A glutamate on one strand of the target is met by both antibody chains at once, through backbone hydrogen bonds from the heavy chain (HC) and a salt bridge from the light chain (LC). The target is the biotin carboxyl carrier protein subunit of acetyl-CoA carboxylase from Gammaproteobacteria, and the binder is an Fv. However plausible, the structures and binding effects given here are computed, not measured.

Target sequence: MPREIRSVVTGTVYQIEVAAGEQVKLGADLIILESMKMEIPIVAETDGTVIEVYCNEGDSVIEGQVLLMVDPD

Starting Fv: VH: EVQLVQSGAEVKKPGASVKVSCKASGYRFRVYSIHWVRQAPGQGLEWIGGIFVRTGETIYRRKFQGRVTMTADTSTSTVYMELSSLRSEDTAVYYCARLTGGSFDYWGQGTLVTVSS VL: DVQVTQSPSSLSASVGDRVTITCRSSQSINADIFLNSLSWYLHKPGKAPQLLIYEASNRASGVPDRFSGSGSGTDFTLTISSLQPEDFATYYCMQKLNNIATFGQGTKVEIK

The two are predicted to dock like this:
């Protein structure tokens, strides 16, 4: 069952660590956000496949905004 | 300044193949899939398929399965679409486009492929 | 396969008119967490298509606020509140479902 991965803060997309179609493992960094000069990693909560990335590096994002879609194993 | 720049126009005979290139710049190439869409004269937009450029995995519309091949070269940030067994109905402008958020946000300028009977 | 039907296929309008184009999908685009998306594009001859609206109702960067999208499920609408000379074009909706993209047949907006 595919699920949306959402931002936990309002901030900036600092770095995208994954690509559409890529397999990821539990605990892998997906996207690094920057908020209040702190880097905040968004990590995989399951093994799965990245379906699509919804944001660009440098984008401003708000809390709860969809960042990417993952299909768990 | 995301940019997708396509190769130039092609004229082909029925039964031949054509290979169109799409060079991406201004973003991290491997992160987003690249898709191909065409428009035949007097017709609407028609999705052909897409490629996950990091893995090379492809998805094609059934109508094109067996005639289309998409590949990516990450060292040059370039996607290729090859269409074989060309027919006059394949005359169209072919576009590459980047997928983000379920939508095609940046498009190449288009490549006219003419298949003369 | 998903089928996407636009209405009308063409229309004639004057500068300043309000224009409404509808898009109907054979399968529901639910707001649930599935890989469903409805987007709208503007296309002029000799130019690449241009994204106007993504996720049914969000304007793409640089798109004037006279363009708006609405709808859910199977029925979607693009509205141009006051048509401008540069808006005479063909408009397409596109549904992306399960990694398959399907365009509507297009709506040609012509000058009256």
């Amino acid at each position: 069952m595919p699920r949306e991965i959402r931002s936990v803060v309002t901030g900036t997309v600092y770095q995208i660590e994954v690509a559409a179609g890529e397999q990821v493992k539990l605990g892998a960094d997906l996207i690094i956000l920057e908020s209040m000069k702190m880097e905040i990693p968004i990590v995989a909560e399951t093994d799965g496949t990245v379906i699509e990335v919804y944001c660009n590096e440098g984008d401003s994002v708000i809390e709860g905004q969809v960042l990417l879609m993952v299909d768990p194993d | 300044e995301v940019q997708l720049v396509q190769s130039g126009a092609e004229v082909k005979k029925p039964g031949a193949s054509v290979k169109v290139s799409c060079k991406a710049s201004g973003y991290r190439f491997r992160v987003y899939s690249i898709h191909w869409v065409r428009q035949a004269p007097g017709q609407g937009l028609e999705w052909i398929g897409g490629i996950f450029v990091r893995t090379g995995e492809t998805i094609y519309r059934r109508k094109f399965q067996g005639r289309v091949t998409m590949t990516a070269d990450t060292s040059t940030s370039t996607v290729y679409m090859e269409l074989s067994s060309l027919r006059s109905e394949d005359t169209a402008v072919y576009y590459c486009a980047r997928l983000t958020g379920g939508s095609f946000d940046y498009w190449g300028q288009g490549t006219l492929v003419t298949v003369s009977s | 396969d998903v089928q996407v039907t636009q209405s009308p296929s063409s229309l004639s309008a004057s500068v300043g008119d309000r224009v409404t184009i509808t898009c109907r999908s054979s399968q529901s685009i639910n707001a649930d967490i599935f890989l469903n998306s409805l987007s709208w594009y503007l296309h002029k001859p000799g130019k690449a298509p241009q994204l106007l609206i993504y996720e049914a109702s969000n304007r793409a960067s640089g798109v004037p606020d006279r363009f708006s999208g609405s709808g859910s499920g199977t029925d979607f609408t693009l509205t141009i509140s006051s048509l401008q000379p540069e808006d005479f074009a063909t408009y397409y909706c596109m549904q992306k479902l399960n990694n398959i993209a399907t365009f509507g047949q297009g709506t040609k907006v012509e000058i009256k």

Numbering is sequential along each chain, not by an antibody scheme, and binder residues carry HC or LC. The glutamate, target Glu52, initially engages HC Leu99, HC Gly101, HC Gly102 and LC Lys96. CDR-H1 covers target Ile16, Val53 and the loop from Cys55 to Glu57, while CDR-H2 covers Ala19 to Glu22. Each candidate is made from, and compared with, the parent sequence, meaning the best design so far.

The first candidate, HC V31I/T55D, scores below the parent sequence. HC Val31 in CDR-H1 rests against target Ile16 and Val53, and HC Thr55 in CDR-H2 grazes Gly21 and Glu22. The variant cannot be placed reliably. An aspartate near Glu22 might be repelled, but this pair alone cannot assign the loss.

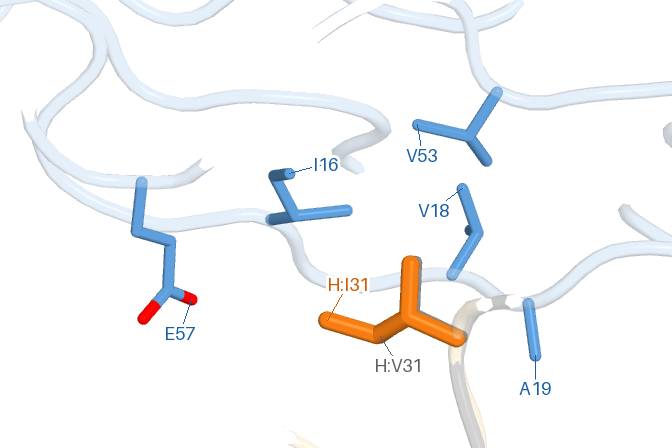
HC V31I, with the variant laid onto the earlier pose, shows the old side chain in gray, the new one in orange and target Ile16, Val18, Ala19, Val53 and Glu57 in blue. Here and below, any dashes link polar atoms that lie close in one sampled model; the text follows the consensus of the predictions, so the two can differ.

LC I33M leaves computed binding about level. LC Ile33 in CDR-L1 has no persistent contact, so there may be little to lose, although the methionine variant's placement is uncertain. Isoleucine stays.

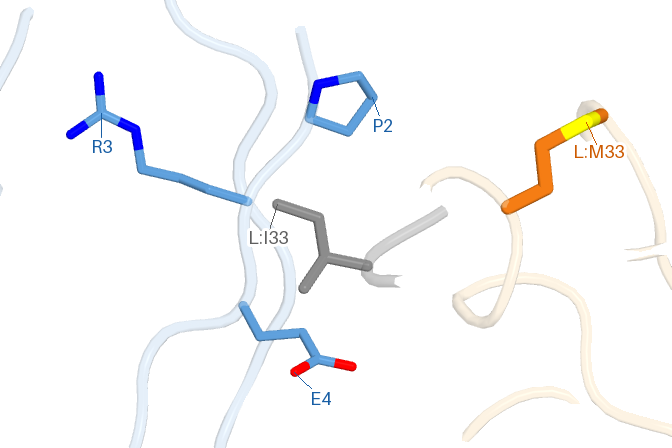
LC I33M is overlaid on the earlier pose near target Pro2, Arg3 and Glu4.

HC V31I alone is predicted to strengthen binding and enters the parent sequence. Like valine, isoleucine lies against target Ile16 and Val53 and shares a main-chain hydrogen bond with Ala20. Its extra carbon probably fills this hydrophobic patch better, outweighing the loss of a hydrogen bond from HC Tyr32 to Asn56. By inference, HC T55D is the liability in the first candidate.

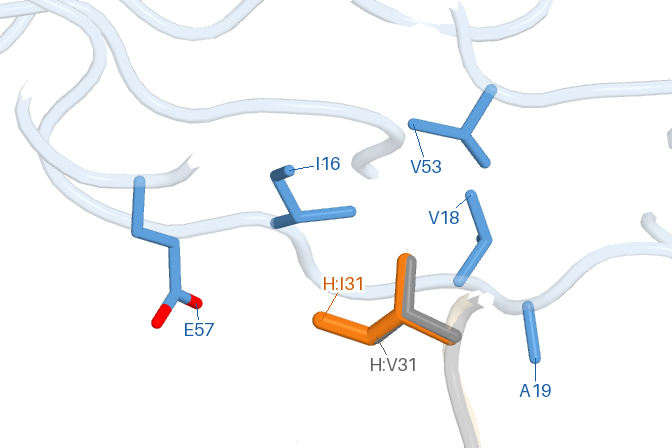
HC V31I is shown with target Ile16, Val18, Ala19, Val53 and Glu57.

With HC T55K/LC N99G, computed binding goes down sharply. HC Thr55 now sits against target Gly21, and LC Asn99 in CDR-L3 only brushes Ile51. No dependable arrangement emerges for the variant. Lysine could crowd the Gly21 contact, or glycine could loosen CDR-L3, but the effects cannot be separated and neither swap is kept.

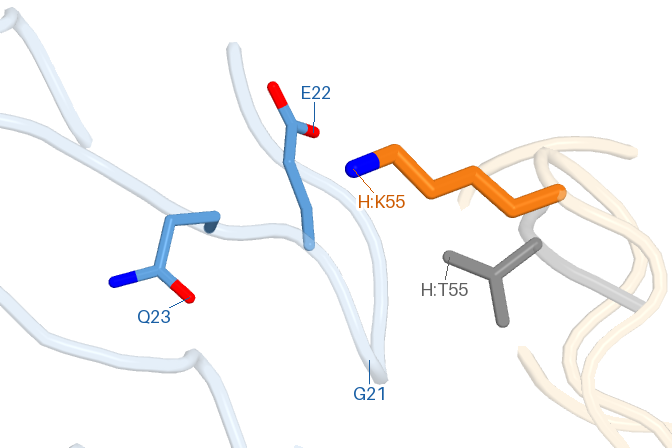
HC T55K appears beside target Gly21, Glu22 and Gln23.

HC R28W/T100I is computed to be strongly unfavorable. HC Arg28 in CDR-H1 hydrogen-bonds to the backbone of target Ile16 and lies along Glu57 in a salt bridge, while HC Thr100 in CDR-H3 leans on Tyr54. The new contacts are unresolved. Tryptophan cannot supply the salt bridge, a likely cost, though the isoleucine may also contribute.

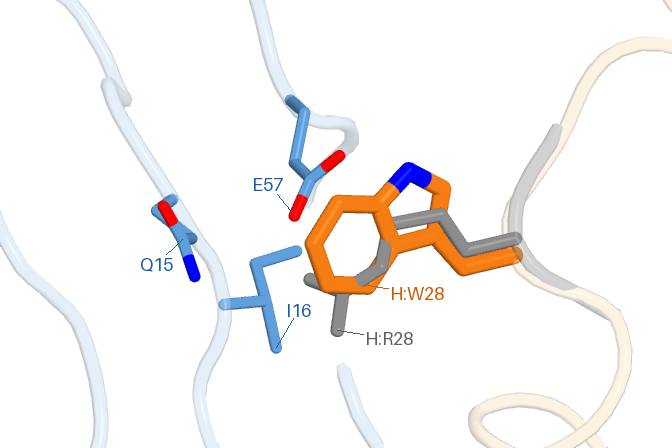
HC R28W is laid onto the earlier pose with target Gln15, Ile16 and Glu57.

HC S33E is expected to reduce affinity greatly. The small CDR-H1 serine just reaches target Ala20, and the glutamate variant has no well-defined binding position. A longer, charged side chain probably fits poorly beside a residue that offers it no countercharge.

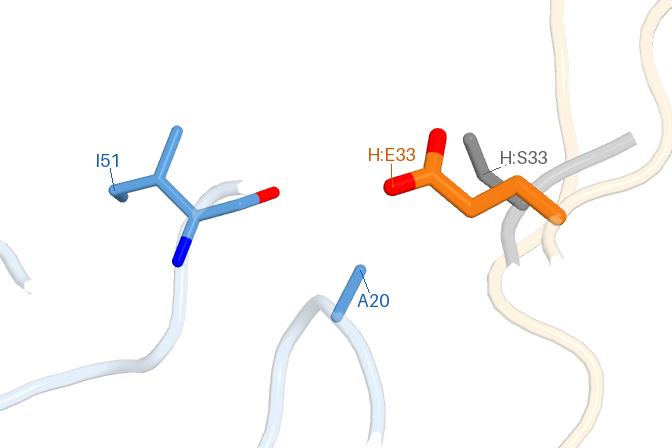
HC S33E is drawn with target Ala20 and Ile51.

HC G101Y scores about even with the parent sequence and is not adopted. In the parent, this CDR-H3 glycine uses its backbone to bond with target Glu52 and the main chain of Val53. Tyrosine keeps the Glu52 bond, loses the Val53 one, lies against Tyr54 and hydrogen-bonds to Asp59. Meanwhile, HC Thr100 trades its Tyr54 contact for a bond to the Val53 backbone, and HC Tyr32 regains Asn56. There is apparently room for a ring, with gains and losses roughly cancelling.

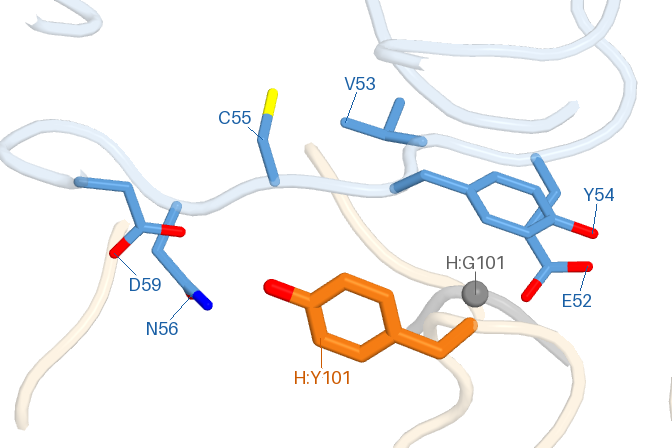
HC G101Y is shown among target Glu52, Val53, Tyr54, Asn56 and Asp59.

HC R28A/S33V is predicted to weaken binding severely. Alanine cannot reproduce the arginine's bonds to target Ile16 and Glu57, and valine adds branched bulk near Ala20. The complex is too uncertain to show which matters more. Both candidates lacking HC Arg28 fare badly, but each carries a second swap.

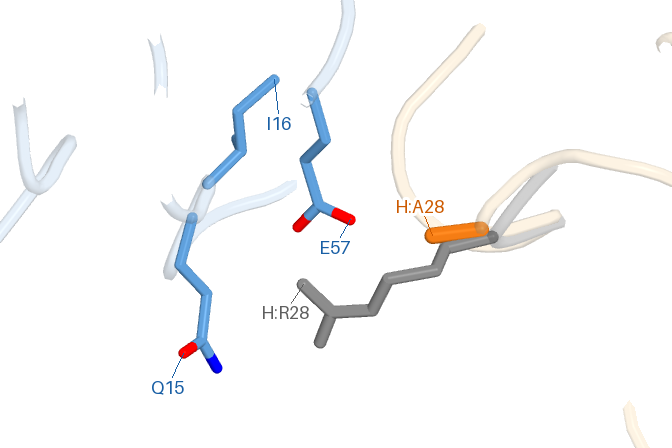
HC R28A appears with target Gln15, Ile16 and Glu57.

For HC Y32F, computed binding goes down. The CDR-H1 ring still meets target Val53 and now touches Asn56, but the hydrogen bond to the Cys55 backbone disappears, as does the contact of HC Leu99 with Glu52. The tyrosine hydroxyl seems to anchor the ring in a way that packing alone cannot replace, and tyrosine is retained.

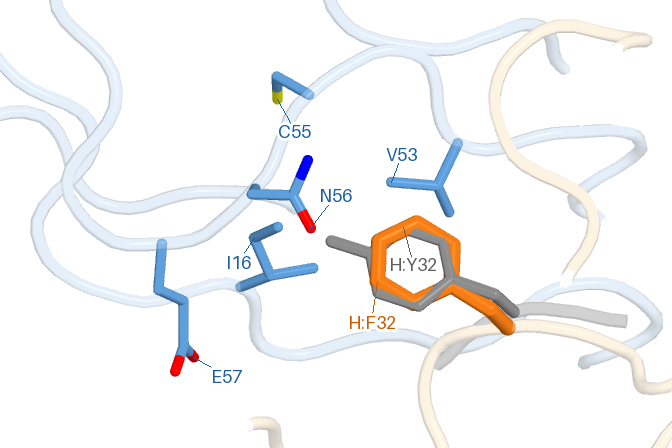
HC Y32F is drawn with target Ile16, Val53, Cys55, Asn56 and Glu57.

HC R98Q scores far below the parent sequence. The arginine, at the base of CDR-H3, hydrogen-bonds to target Asn56, whereas the variant yields no trustworthy geometry. Glutamine can also donate hydrogen bonds, so the loss suggests a need for arginine's reach, its charge or its support of the loop.

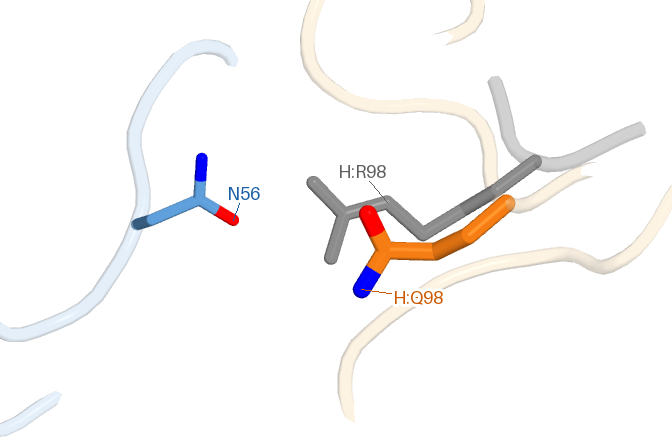
HC R98Q is shown next to target Asn56.

HC G102E is computed to be highly unfavorable. This CDR-H3 glycine bonds through its backbone to target Glu52. Where the variant would sit is unclear, but in the parent's arrangement it would bring one carboxylate close to another and add bulk where there is no side chain.

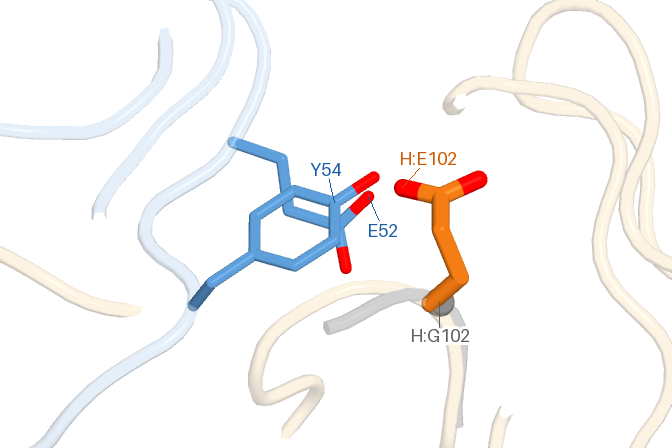
HC G102E is overlaid on the earlier pose beside target Glu52 and Tyr54.

HC D105S is expected to enhance affinity and is carried forward. The aspartate, late in CDR-H3, makes only glancing contact with target Asn56, and serine makes no lasting contact, so direct interactions do not explain the gain. Removing a negative charge near an acidic target surface is one possible reason.

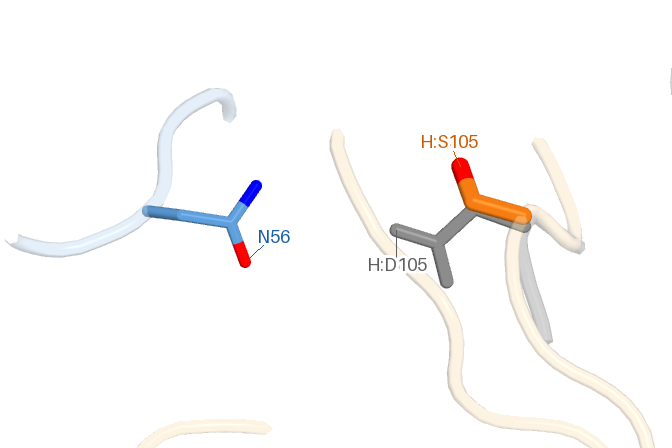
HC D105S appears with target Asn56.

With HC R30T, computed binding goes up, and the swap joins the parent sequence. Both the old and new CDR-H1 residues merely skim target Ala19, which leaves the gain without a local explanation. Elsewhere, LC Leu35 picks up contacts with Tyr54, Val66 and Met69. These may reflect a small shift of the Fv without being the cause.

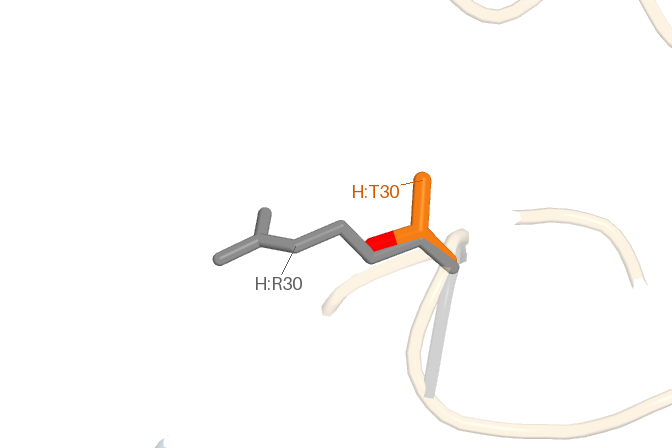
HC R30T is shown with no target residue close enough to be drawn.

LC L35V is predicted to leave binding essentially unchanged. The CDR-L1 leucine touches target Glu4, Tyr54, Val66 and Met69, while the shorter valine holds no consistent contact. That patch therefore seems to contribute little, and it is a doubtful explanation for the preceding gain. Leucine stays.

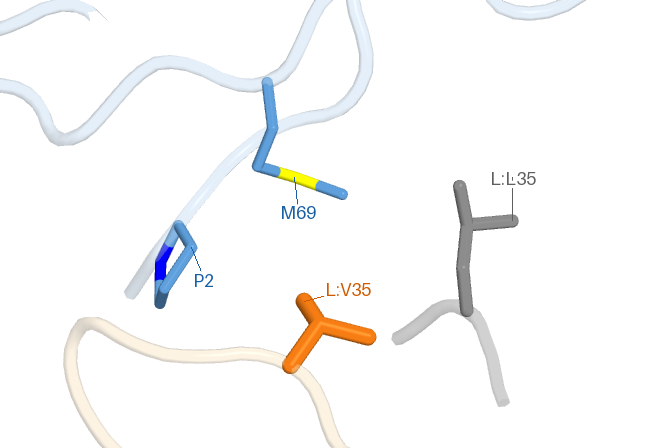
LC L35V is drawn near target Pro2 and Met69, with the old binder laid onto the new pose.

LC F34V/N99L is computed to be favorable, and both swaps are kept. In CDR-L1, a phenylalanine against target Glu4 gives way to a valine that grazes Met69. In CDR-L3, an asparagine by now without stable contact becomes a leucine just within reach of the hydrophobic Ile51. HC Leu99 gains contact with Glu52, while LC Leu35 leaves Tyr54 and Val66. Better seating around Glu52 is conceivable, but neither swap can be credited alone.

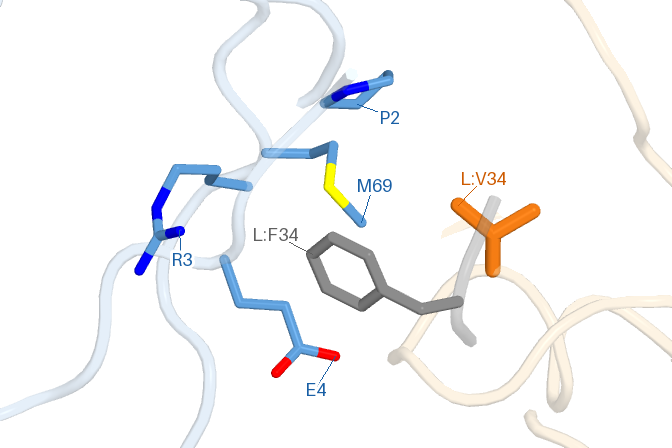
LC F34V is shown with target Pro2, Arg3, Glu4 and Met69.

HC G102D is expected to reduce affinity. Aspartate lies against target Tyr54 and hydrogen-bonds to it, but the backbone bond to Glu52 is lost, along with the contact between HC Thr100 and Tyr54. As with glutamate, an acid here probably disturbs the hold on Glu52. Whether charge or the loss of glycine is responsible remains open.

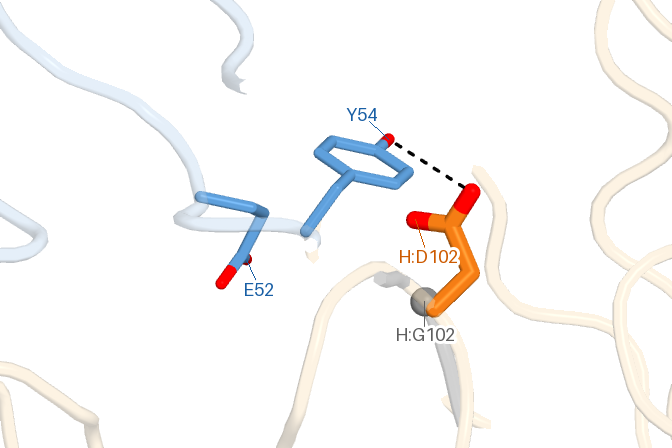
HC G102D appears beside target Glu52 and Tyr54.

HC F52Y is computed to be about neutral, and phenylalanine remains. Either CDR-H2 ring covers target Ala20 and Gly21, and tyrosine adds a hydrogen bond to the Ile51 backbone. That bond may only repay the cost of taking the hydroxyl out of water.

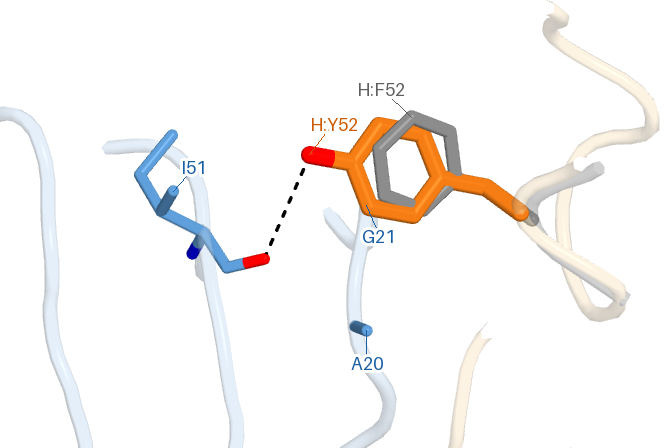
HC F52Y is drawn with target Ala20, Gly21 and Ile51.

HC R54W is predicted to weaken binding and is set aside. The CDR-H2 arginine rests on target Ala19 and forms a salt bridge with Glu22. Tryptophan touches both residues but carries no charge, which suggests that the ion pair is worth more than a broad aromatic surface.

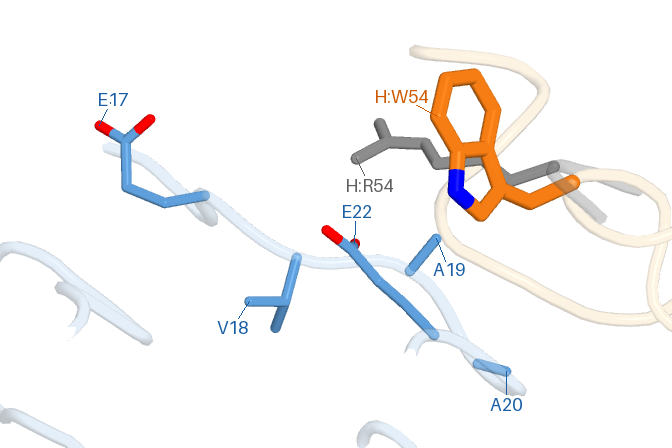
HC R54W is shown with target Glu17, Val18, Ala19, Ala20 and Glu22.

The best design overall combines HC R30T/V31I/D105S with LC F34V/N99L. It scores far above the starting Fv, and its interface is predicted with confidence.

Final Fv: VH: EVQLVQSGAEVKKPGASVKVSCKASGYRFTIYSIHWVRQAPGQGLEWIGGIFVRTGETIYRRKFQGRVTMTADTSTSTVYMELSSLRSEDTAVYYCARLTGGSFSYWGQGTLVTVSS VL: DVQVTQSPSSLSASVGDRVTITCRSSQSINADIVLNSLSWYLHKPGKAPQLLIYEASNRASGVPDRFSGSGSGTDFTLTISSLQPEDFATYYCMQKLNLIATFGQGTKVEIK

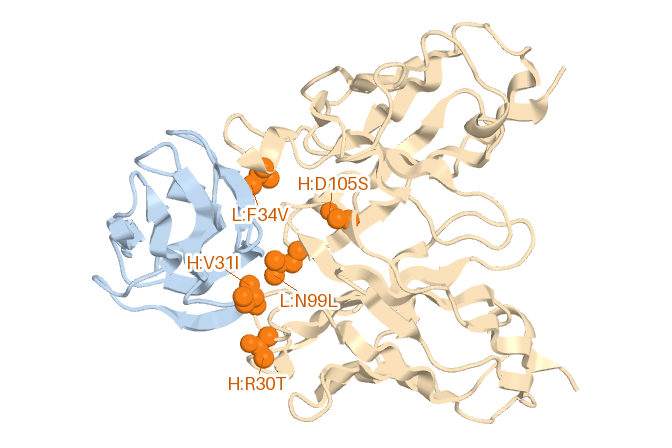
The whole final complex shows the target in pale blue, the binder in pale orange and the side chains that differ from the start as orange spheres.

Against this target, the predictions favor an interface carried mainly by the heavy chain. At its center they prefer isoleucine to valine at HC 31, against target Ile16 and Val53, and tyrosine at HC 32, whose hydroxyl reaches the Cys55 backbone. Either phenylalanine or tyrosine serves at HC 52, over Ala20 and Gly21. Arginine is favored at HC 54 for Glu22, at HC 98 for Asn56 and probably at HC 28 for Glu57, although that position is never changed alone. Target Glu52 is held by the backbone of HC Gly102, with HC Leu99 alongside and LC Lys96 supplying the countercharge.

Toward the edge, the predictions favor small neutral residues at HC 30 and HC 105, and valine and leucine together at LC 34 and LC 99. They tolerate the swaps tried at HC 101, LC 33 and LC 35. They argue against acidic side chains at HC 33, HC 102, HC 105 and probably HC 55, and against giving up a salt bridge or an anchoring hydrogen bond at HC 54, HC 32 or HC 102 for extra packing.